The binder covered a surface of the transcriptional regulator MraZ formed mainly by an extended stretch near the N terminus and a loop from much later in the chain. The design was an 86-residue minibinder. All structures and changes in binding described here came from computation, not measurement.

Target sequence: MKDQEMALLIGEFETTIDAKHRLAVNSSFREQIDPEEDGSNFILVLGPDRHLWLYPDESYRRLLASLKRSPLPDRRTRRIDLLFAMARLVKPDKQGRIVLPEKSMERAVISSEVTLTGVFDHIEIWPRAEWERHVEESLPTYGEVLYDASDHLGASGGPTEP

Starting binder: SLEELMEELRELEEELLEEGYSPEDVARELARFVAENADDPEYAYHLLKAVFNFAMRNGISKYEFRDVLGDNLVRILARISGAFSQ

Structure prediction before any mutation:
Amino acid sequence: MKDQEMALLIGEFETTIDAKHRLAVNSSFREQIDPEEDGSNFILVLGPDRHLWLYPDESYRRLLASLKRSPLPDRRTRRIDLLFAMARLVKPDKQGRIVLPEKSMERAVISSEVTLTGVFDHIEIWPRAEWERHVEESLPTYGEVLYDASDHLGASGGPTEP
Amino acid sequence: SLEELMEELRELEEELLEEGYSPEDVARELARFVAENADDPEYAYHLLKAVFNFAMRNGISKYEFRDVLGDNLVRILARISGAFSQ
Repeated sequence: MKDQEMALLIGEFETTIDAKHRLAVNSSFREQIDPEEDGSNFILVLGPDRHLWLYPDESYRRLLASLKRSPLPDRRTRRIDLLFAMARLVKPDKQGRIVLPEKSMERAVISSEVTLTGVFDHIEIWPRAEWERHVEESLPTYGEVLYDASDHLGASGGPTEP
Repeated sequence: SLEELMEELRELEEELLEEGYSPEDVARELARFVAENADDPEYAYHLLKAVFNFAMRNGISKYEFRDVLGDNLVRILARISGAFSQ
């Protein structure tokens, strides 16, 4: 039996939620997902910072299986129950669009303008302005990380353009 | 070609494991190989995915993965992002 392989989800893409609460999962993310290995659908959950998270559904199943093997305290049992109660299976249409439940949008305080960001094992849906603010607040330290990396690598990776 | 780079990556992985390096050290060296050899953004993505899956199979969490790869991860992601941001 081959070891389970996980999708690597990366990238930052701006998009919009339409009046029918539909959200297109960018083709770049769909190219990063193998339907046979990762599943053809998504599980939508509310993340701990109140941003919506999308997992490929087979990846989510594997995550849940790992949690089942731990004895959990009562406090964790209550949190897991809430996780299941808020989790939604969402199936993309032929254009790769998913319908966001109204309750999910309300809980995440999102409207039409969003940014999708890949965080290795899942995609996060952020209000666009909040994501932009998050990036602006993080950029001072991000520049320092890039300069440190450049110094260690002898600036070999510095140029971003040909 | 991607196939050649993937084979070289696998061979490096096997060699380092046989020499007794920790999974963290192996992942670090694999990421260095990717950063130094995968100029094509699509190649870099697939090679990084292989390193990511090596790490996951060996119990390295995604948070440890970021720390272990460090500067090489930043370099690889920047290369890949240029391709996918368009």

On the target, the starting site included hydrophobic M6, L8, I10 and F120, along with acidic D3, E5 and D121 and polar Q32. The binder met them with helices 3, 4 and 5. Each variant added one mutation to the working design, meaning the best design up to that point, and was compared with it.

## Variant 1: binder Y45

Y45, in helix 3, lay against target L8, I10 and Q32 and hydrogen-bonded to the L8 backbone. Once Y to R was made at position 45, the binder was predicted to grip more loosely than the working design. No reliable pose emerged. A flexible, charged side chain was probably a poor substitute for a flat ring beside hydrophobic residues.

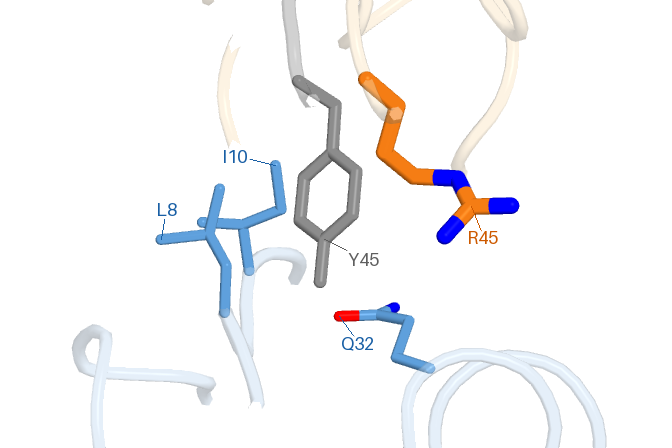
Y to R at position 45 near target L8, I10 and Q32, with the old side chain gray, the new one orange and target residues blue. Throughout, dashed lines are the polar contacts of just the one model drawn; the text counts only contacts that most of the models share.

## Variant 2: binder D71

Loop residue D71 had no lasting contact with the target. With D to S at position 71, modelled binding held steady. S71 touched target A149 and hydrogen-bonded to its backbone, but these contacts outside the main site apparently added little, and the mutation was not kept.

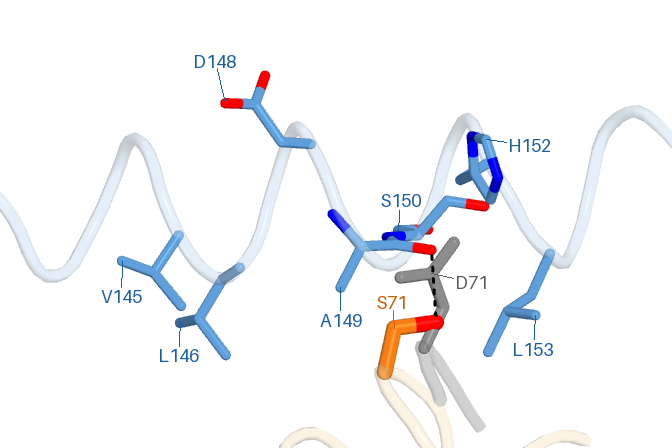
D to S at position 71, with nearby target residues including D148, A149 and H152.

## Variant 3: binder L77

L77, in helix 5, rested on target I10. Given L to I at position 77, expected binding was essentially unaltered. I77 only grazed target F120, while binder Y45 lost touch with I10 and binder R57 lost its salt bridge to target D3. Those contacts seemed individually dispensable. L77 stayed.

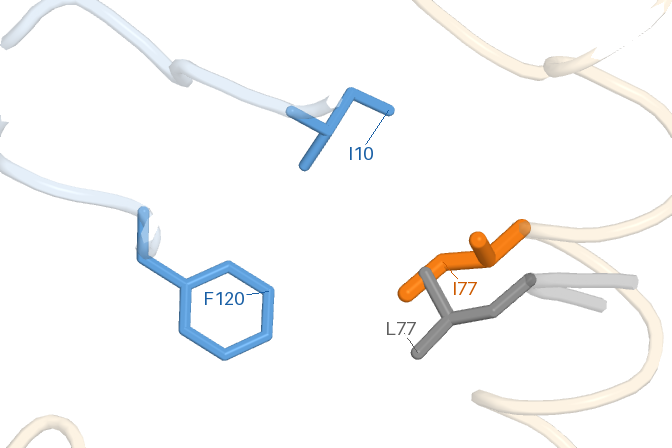
L to I at position 77, with target I10 and F120.

## Variant 4: binder L48

L48, in helix 3, sat against target L8. After L to N at position 48, the predicted grip was looser, and the binder could not be placed with confidence. Asparagine is close to leucine in size, so the likely cost was putting a polar amide against a hydrophobic side chain.

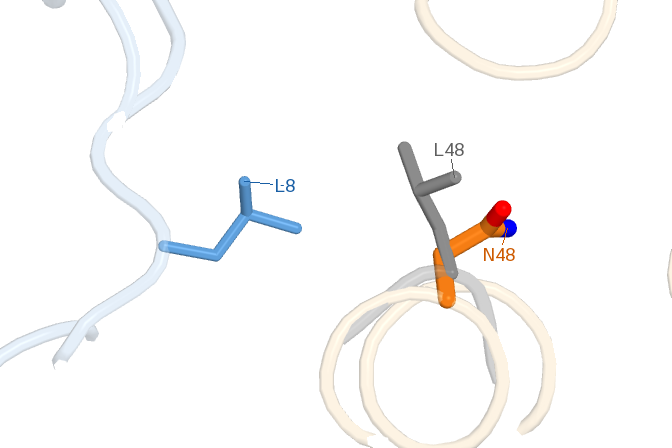
L to N at position 48, with target L8.

## Variant 5: binder M56

M56, in helix 3, contacted target M6. When M to F was tried at position 56, modelled binding rose. F56 kept the M6 contact and also reached target S66, so the broad, rigid ring probably covered this edge of the site more fully. This variant became the working design.

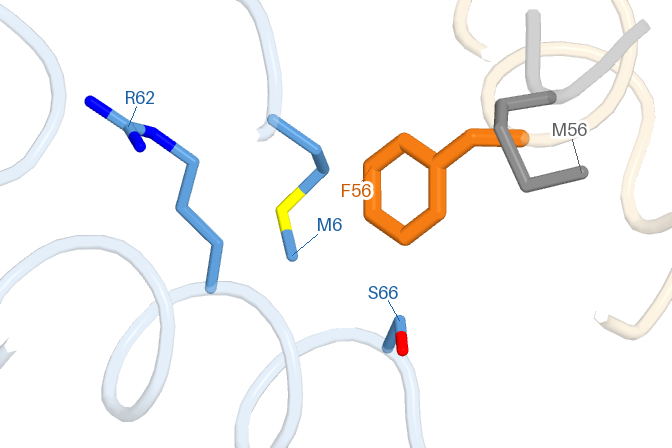
M to F at position 56, with target M6, R62 and S66.

## Variant 6: binder N53

N53, in helix 3, touched target E5 and M6 and hydrogen-bonded to the M6 backbone. Given N to H at position 53, expected binding was greatly diminished, and the pose was uncertain. Histidine can form hydrogen bonds too, but its bulkier ring probably could not match the amide's geometry so close to the target's main chain.

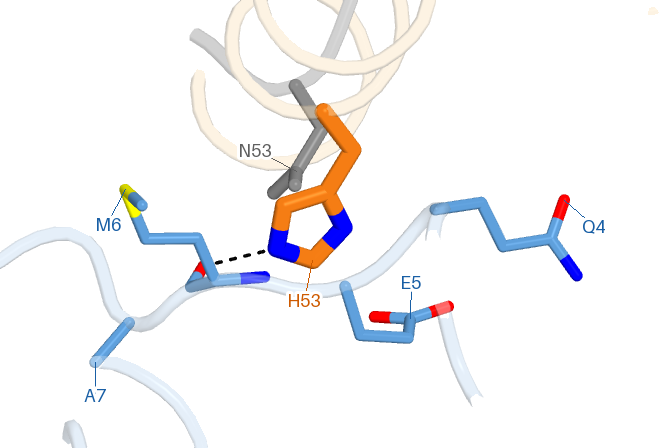
N to H at position 53, with target Q4, E5, M6 and A7.

## Variant 7: binder Y45

Y45 still contacted target L8, I10 and Q32 and bonded to the L8 backbone. Once Y to L was made at position 45, the binder was predicted to hold on far more loosely, with no dependable pose. Hydrophobicity alone appeared insufficient, since leucine lacks tyrosine's reach, ring and hydroxyl.

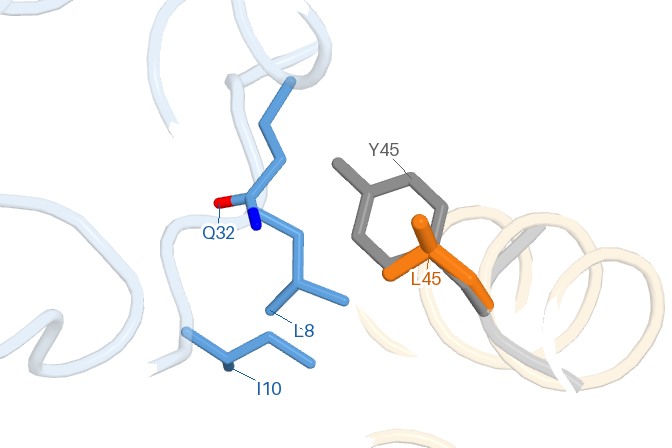
Y to L at position 45, laid onto the earlier design's pose, with target L8, I10 and Q32.

## Variant 8: binder R57

R57, in helix 3, lay against target D3. With R to W at position 57, computed binding dropped sharply, and no trustworthy arrangement of the complex was found. A bulky, uncharged indole may have suited this acidic edge poorly. Losing the salt bridge seemed an incomplete explanation, since variant 3 had lost it without penalty.

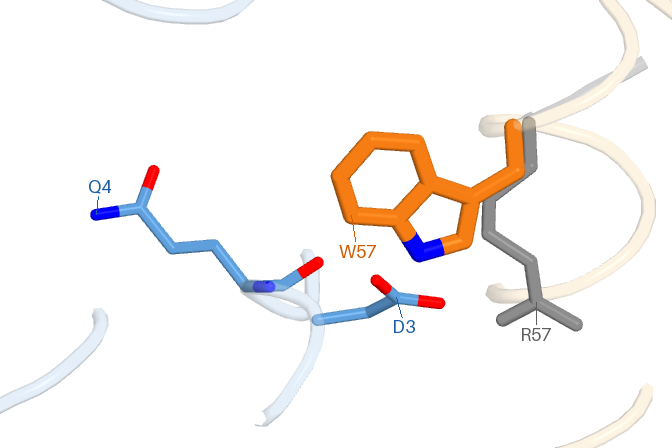
R to W at position 57, laid onto the earlier design's pose, with target D3 and Q4.

## Variant 9: binder F52

F52, in helix 3, spanned target L8 and F120. Given F to Q at position 52, expected binding was much diminished, and the binder's placement became unreliable. The ring had joined hydrophobic residues from distant parts of the target chain, a role that a polar glutamine probably could not fill.

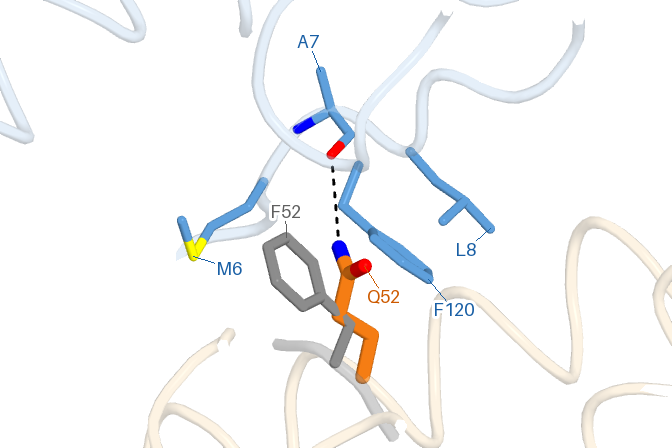
F to Q at position 52, with target M6, A7, L8 and F120.

## Variant 10: binder R66

R66, in helix 4, leaned on target F120. After R to F at position 66, the predicted grip was about as tight as before. F66 also met F120, and the pose shifted. Binder L48 reached F120, binder F56 reached target R62, and binder K62 hydrogen-bonded to the target's V119 backbone. The rearrangement seemed to offer no net benefit, and R66 stayed.

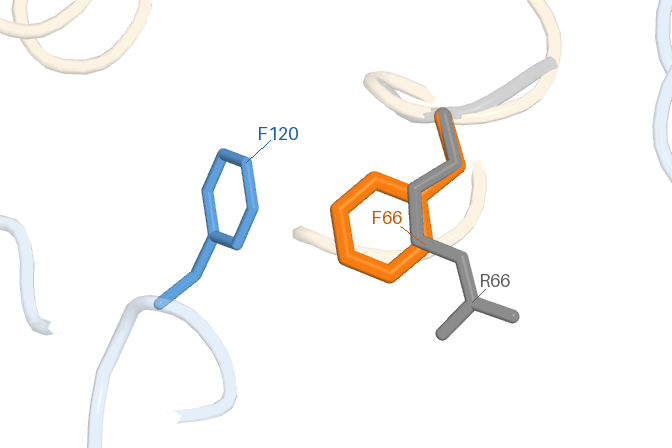
R to F at position 66, with the old binder laid onto the new pose and target F120 drawn.

## Variant 11: binder Y45

Y45, with its L8 backbone bond and contacts to target L8, I10 and Q32, was mutated again, now with binder F56 present. With Y to R at position 45, modelled binding fell steeply. R45 merely brushed L8. Binder F52 picked up target M6 and binder L77 picked up target F120, but these apparently could not replace the tyrosine's interactions.

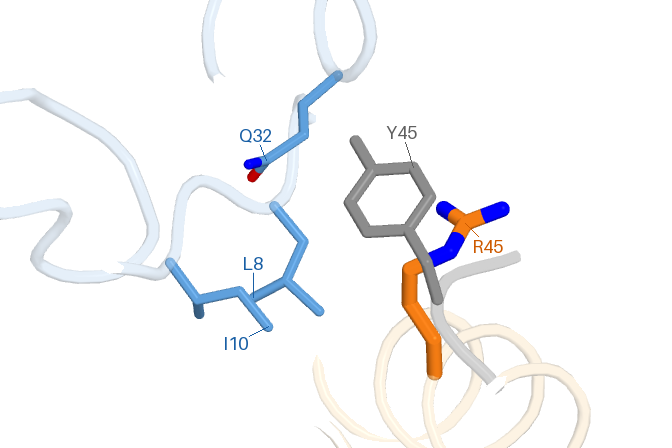
Y to R at position 45, with target L8, I10 and Q32.

## Variant 12: binder D71

D71 still made no persistent target contact from its loop. Given D to P at position 71, expected binding was little changed. P71 made none either. Binder K62 gained a hydrogen bond to target H122, while binder I80 and F84 lost target I10 and Q32, respectively. The loop seemed tolerant of substitution, and D71 was retained.

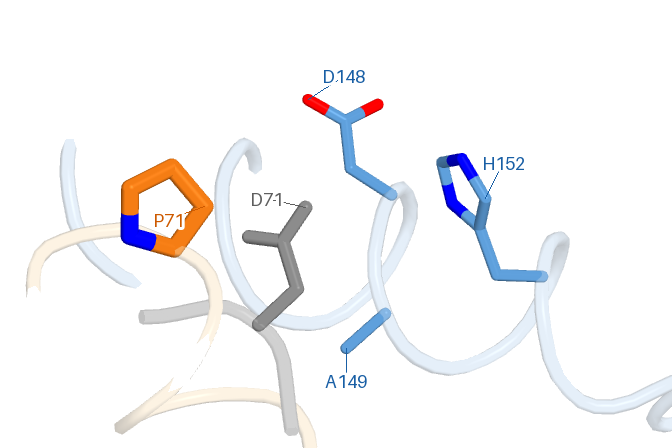
D to P at position 71, with target D148, A149 and H152.

## Variant 13: binder Y45

The working design still had Y45 against target L8, I10 and Q32, bonded to the L8 backbone. Once Y to D was made at position 45, the predicted grip was far looser, and the pose could not be trusted. A short, charged aspartate likely left the hydrophobic surface uncovered and fell short of the backbone.

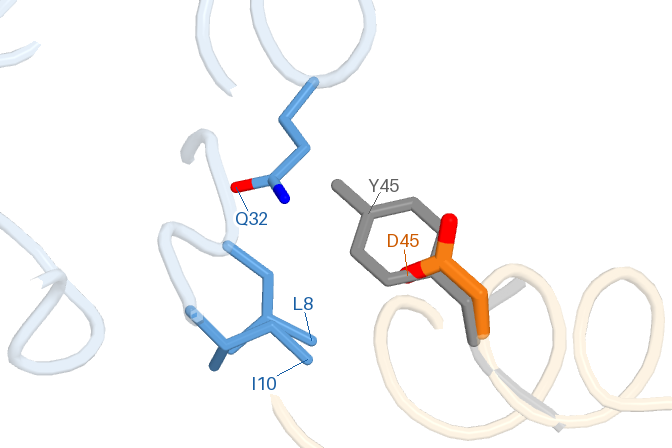
Y to D at position 45, laid onto the earlier design's pose, with target L8, I10 and Q32.

## Variant 14: binder K62

K62, in helix 4, formed a salt bridge with target D121. When K to A was tried at position 62, modelled binding rose. A62 sat against D121, while binder F52 gained target M6 and binder F56 gained target R62. The small side chain may have let the helices settle closer, outweighing a salt bridge that water would compete for. The mutation was carried forward alongside F56.

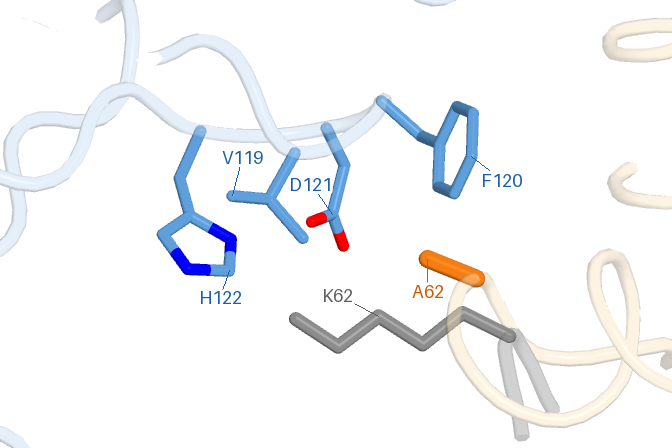
K to A at position 62, with target V119, F120, D121 and H122.

## Variant 15: binder Y45

With binder F56 and A62 in place, Y45 kept its L8 backbone bond and its contacts to target L8, I10 and Q32. Given Y to L at position 45, expected binding was greatly diminished. The pose moved, and L45 made only glancing contact with L8 and I10. Gains elsewhere had apparently not eased the need for tyrosine.

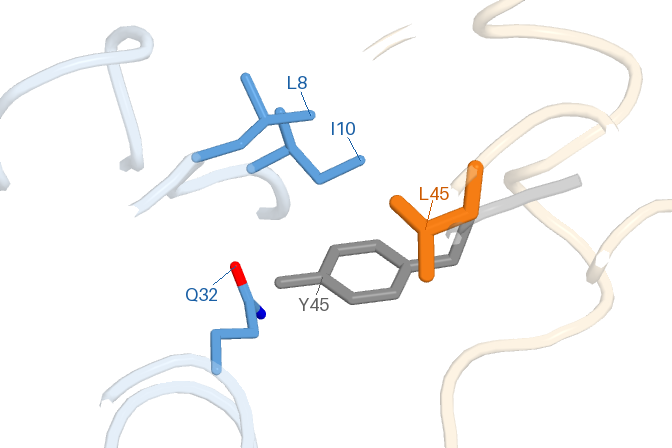
Y to L at position 45, with target L8, I10 and Q32.

## Variant 16: binder V74

V74, in helix 5, had no stable contact with the target. Once V to P was made at position 74, the binder was predicted to grip more tightly. P74 had no such contact either, but the pose shifted. Direct contacts did not explain the gain, though proline's constrained backbone may have repositioned the helix. This variant became the working design.

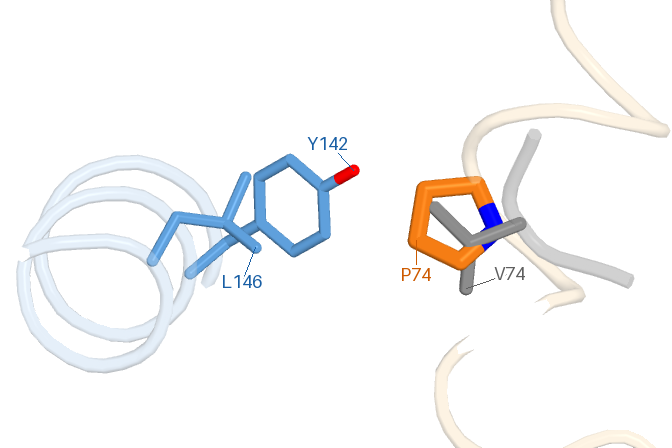
V to P at position 74, with target Y142 and L146.

## Variant 17: binder V51

V51, in helix 3, did not regularly touch the target. With V to A at position 51, computed binding held steady. A51 also stayed clear of the target, although binder L48 gained a contact with target F120. Side-chain size here seemed to matter little, and V51 was kept.

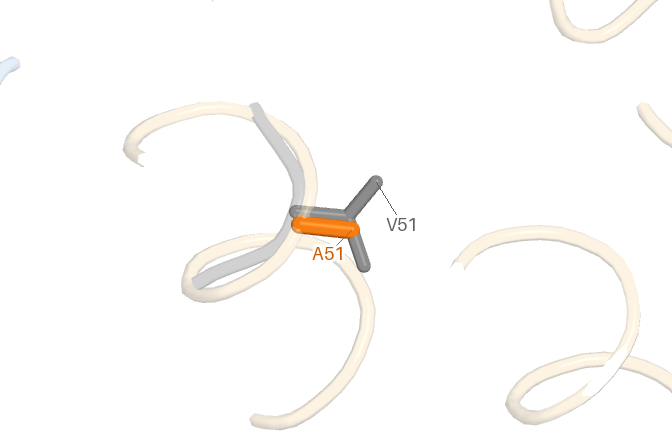
V to A at position 51, with no target residue close enough to be drawn.

## The final design and the target's preferences

The best design combined M to F at position 56, K to A at position 62 and V to P at position 74. It was predicted to bind far better than the starting design, with a confidently modelled interface.

Final binder: SLEELMEELRELEEELLEEGYSPEDVARELARFVAENADDPEYAYHLLKAVFNFAFRNGISAYEFRDVLGDNLPRILARISGAFSQ

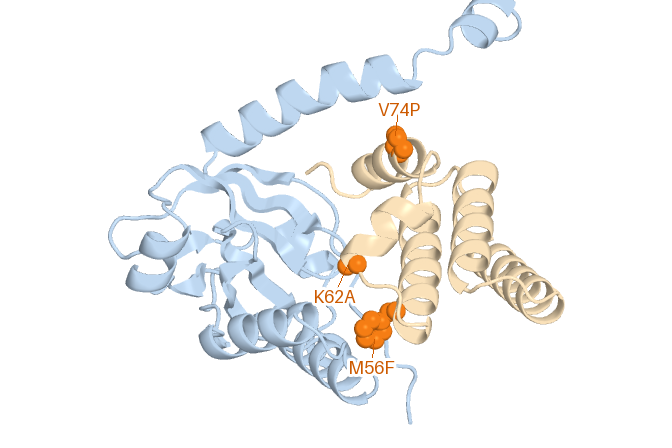
The whole final complex, with the target pale blue, the binder pale orange and side chains that differ from the start as orange spheres.

The predictions favored an interface carried by binder helix 3. That meant tyrosine at 45 to cover target L8 and Q32 and bond to the L8 backbone, hydrophobic L48 on L8, and aromatic F52 across L8 and F120. It also meant a compact amide at 53 for the target's M6 backbone, and phenylalanine at 56, which finally reached target M6, R62, L63 and S66.

Around this core, the predictions preferred alanine to lysine at binder position 62, beside target F120 and D121, and proline to valine at 74, probably for an indirect reason. Binder F65 and L73 also covered target F120, and binder L77 and I80 covered target I10, though of these only L77 was varied. The substitutions tried at 51, 66, 71 and 77 made little predicted difference, even when they added contacts.

The predictions argued against replacing binder Y45 with R, L or D, putting polar side chains at 48 or 52, and introducing histidine at 53 or tryptophan at 57.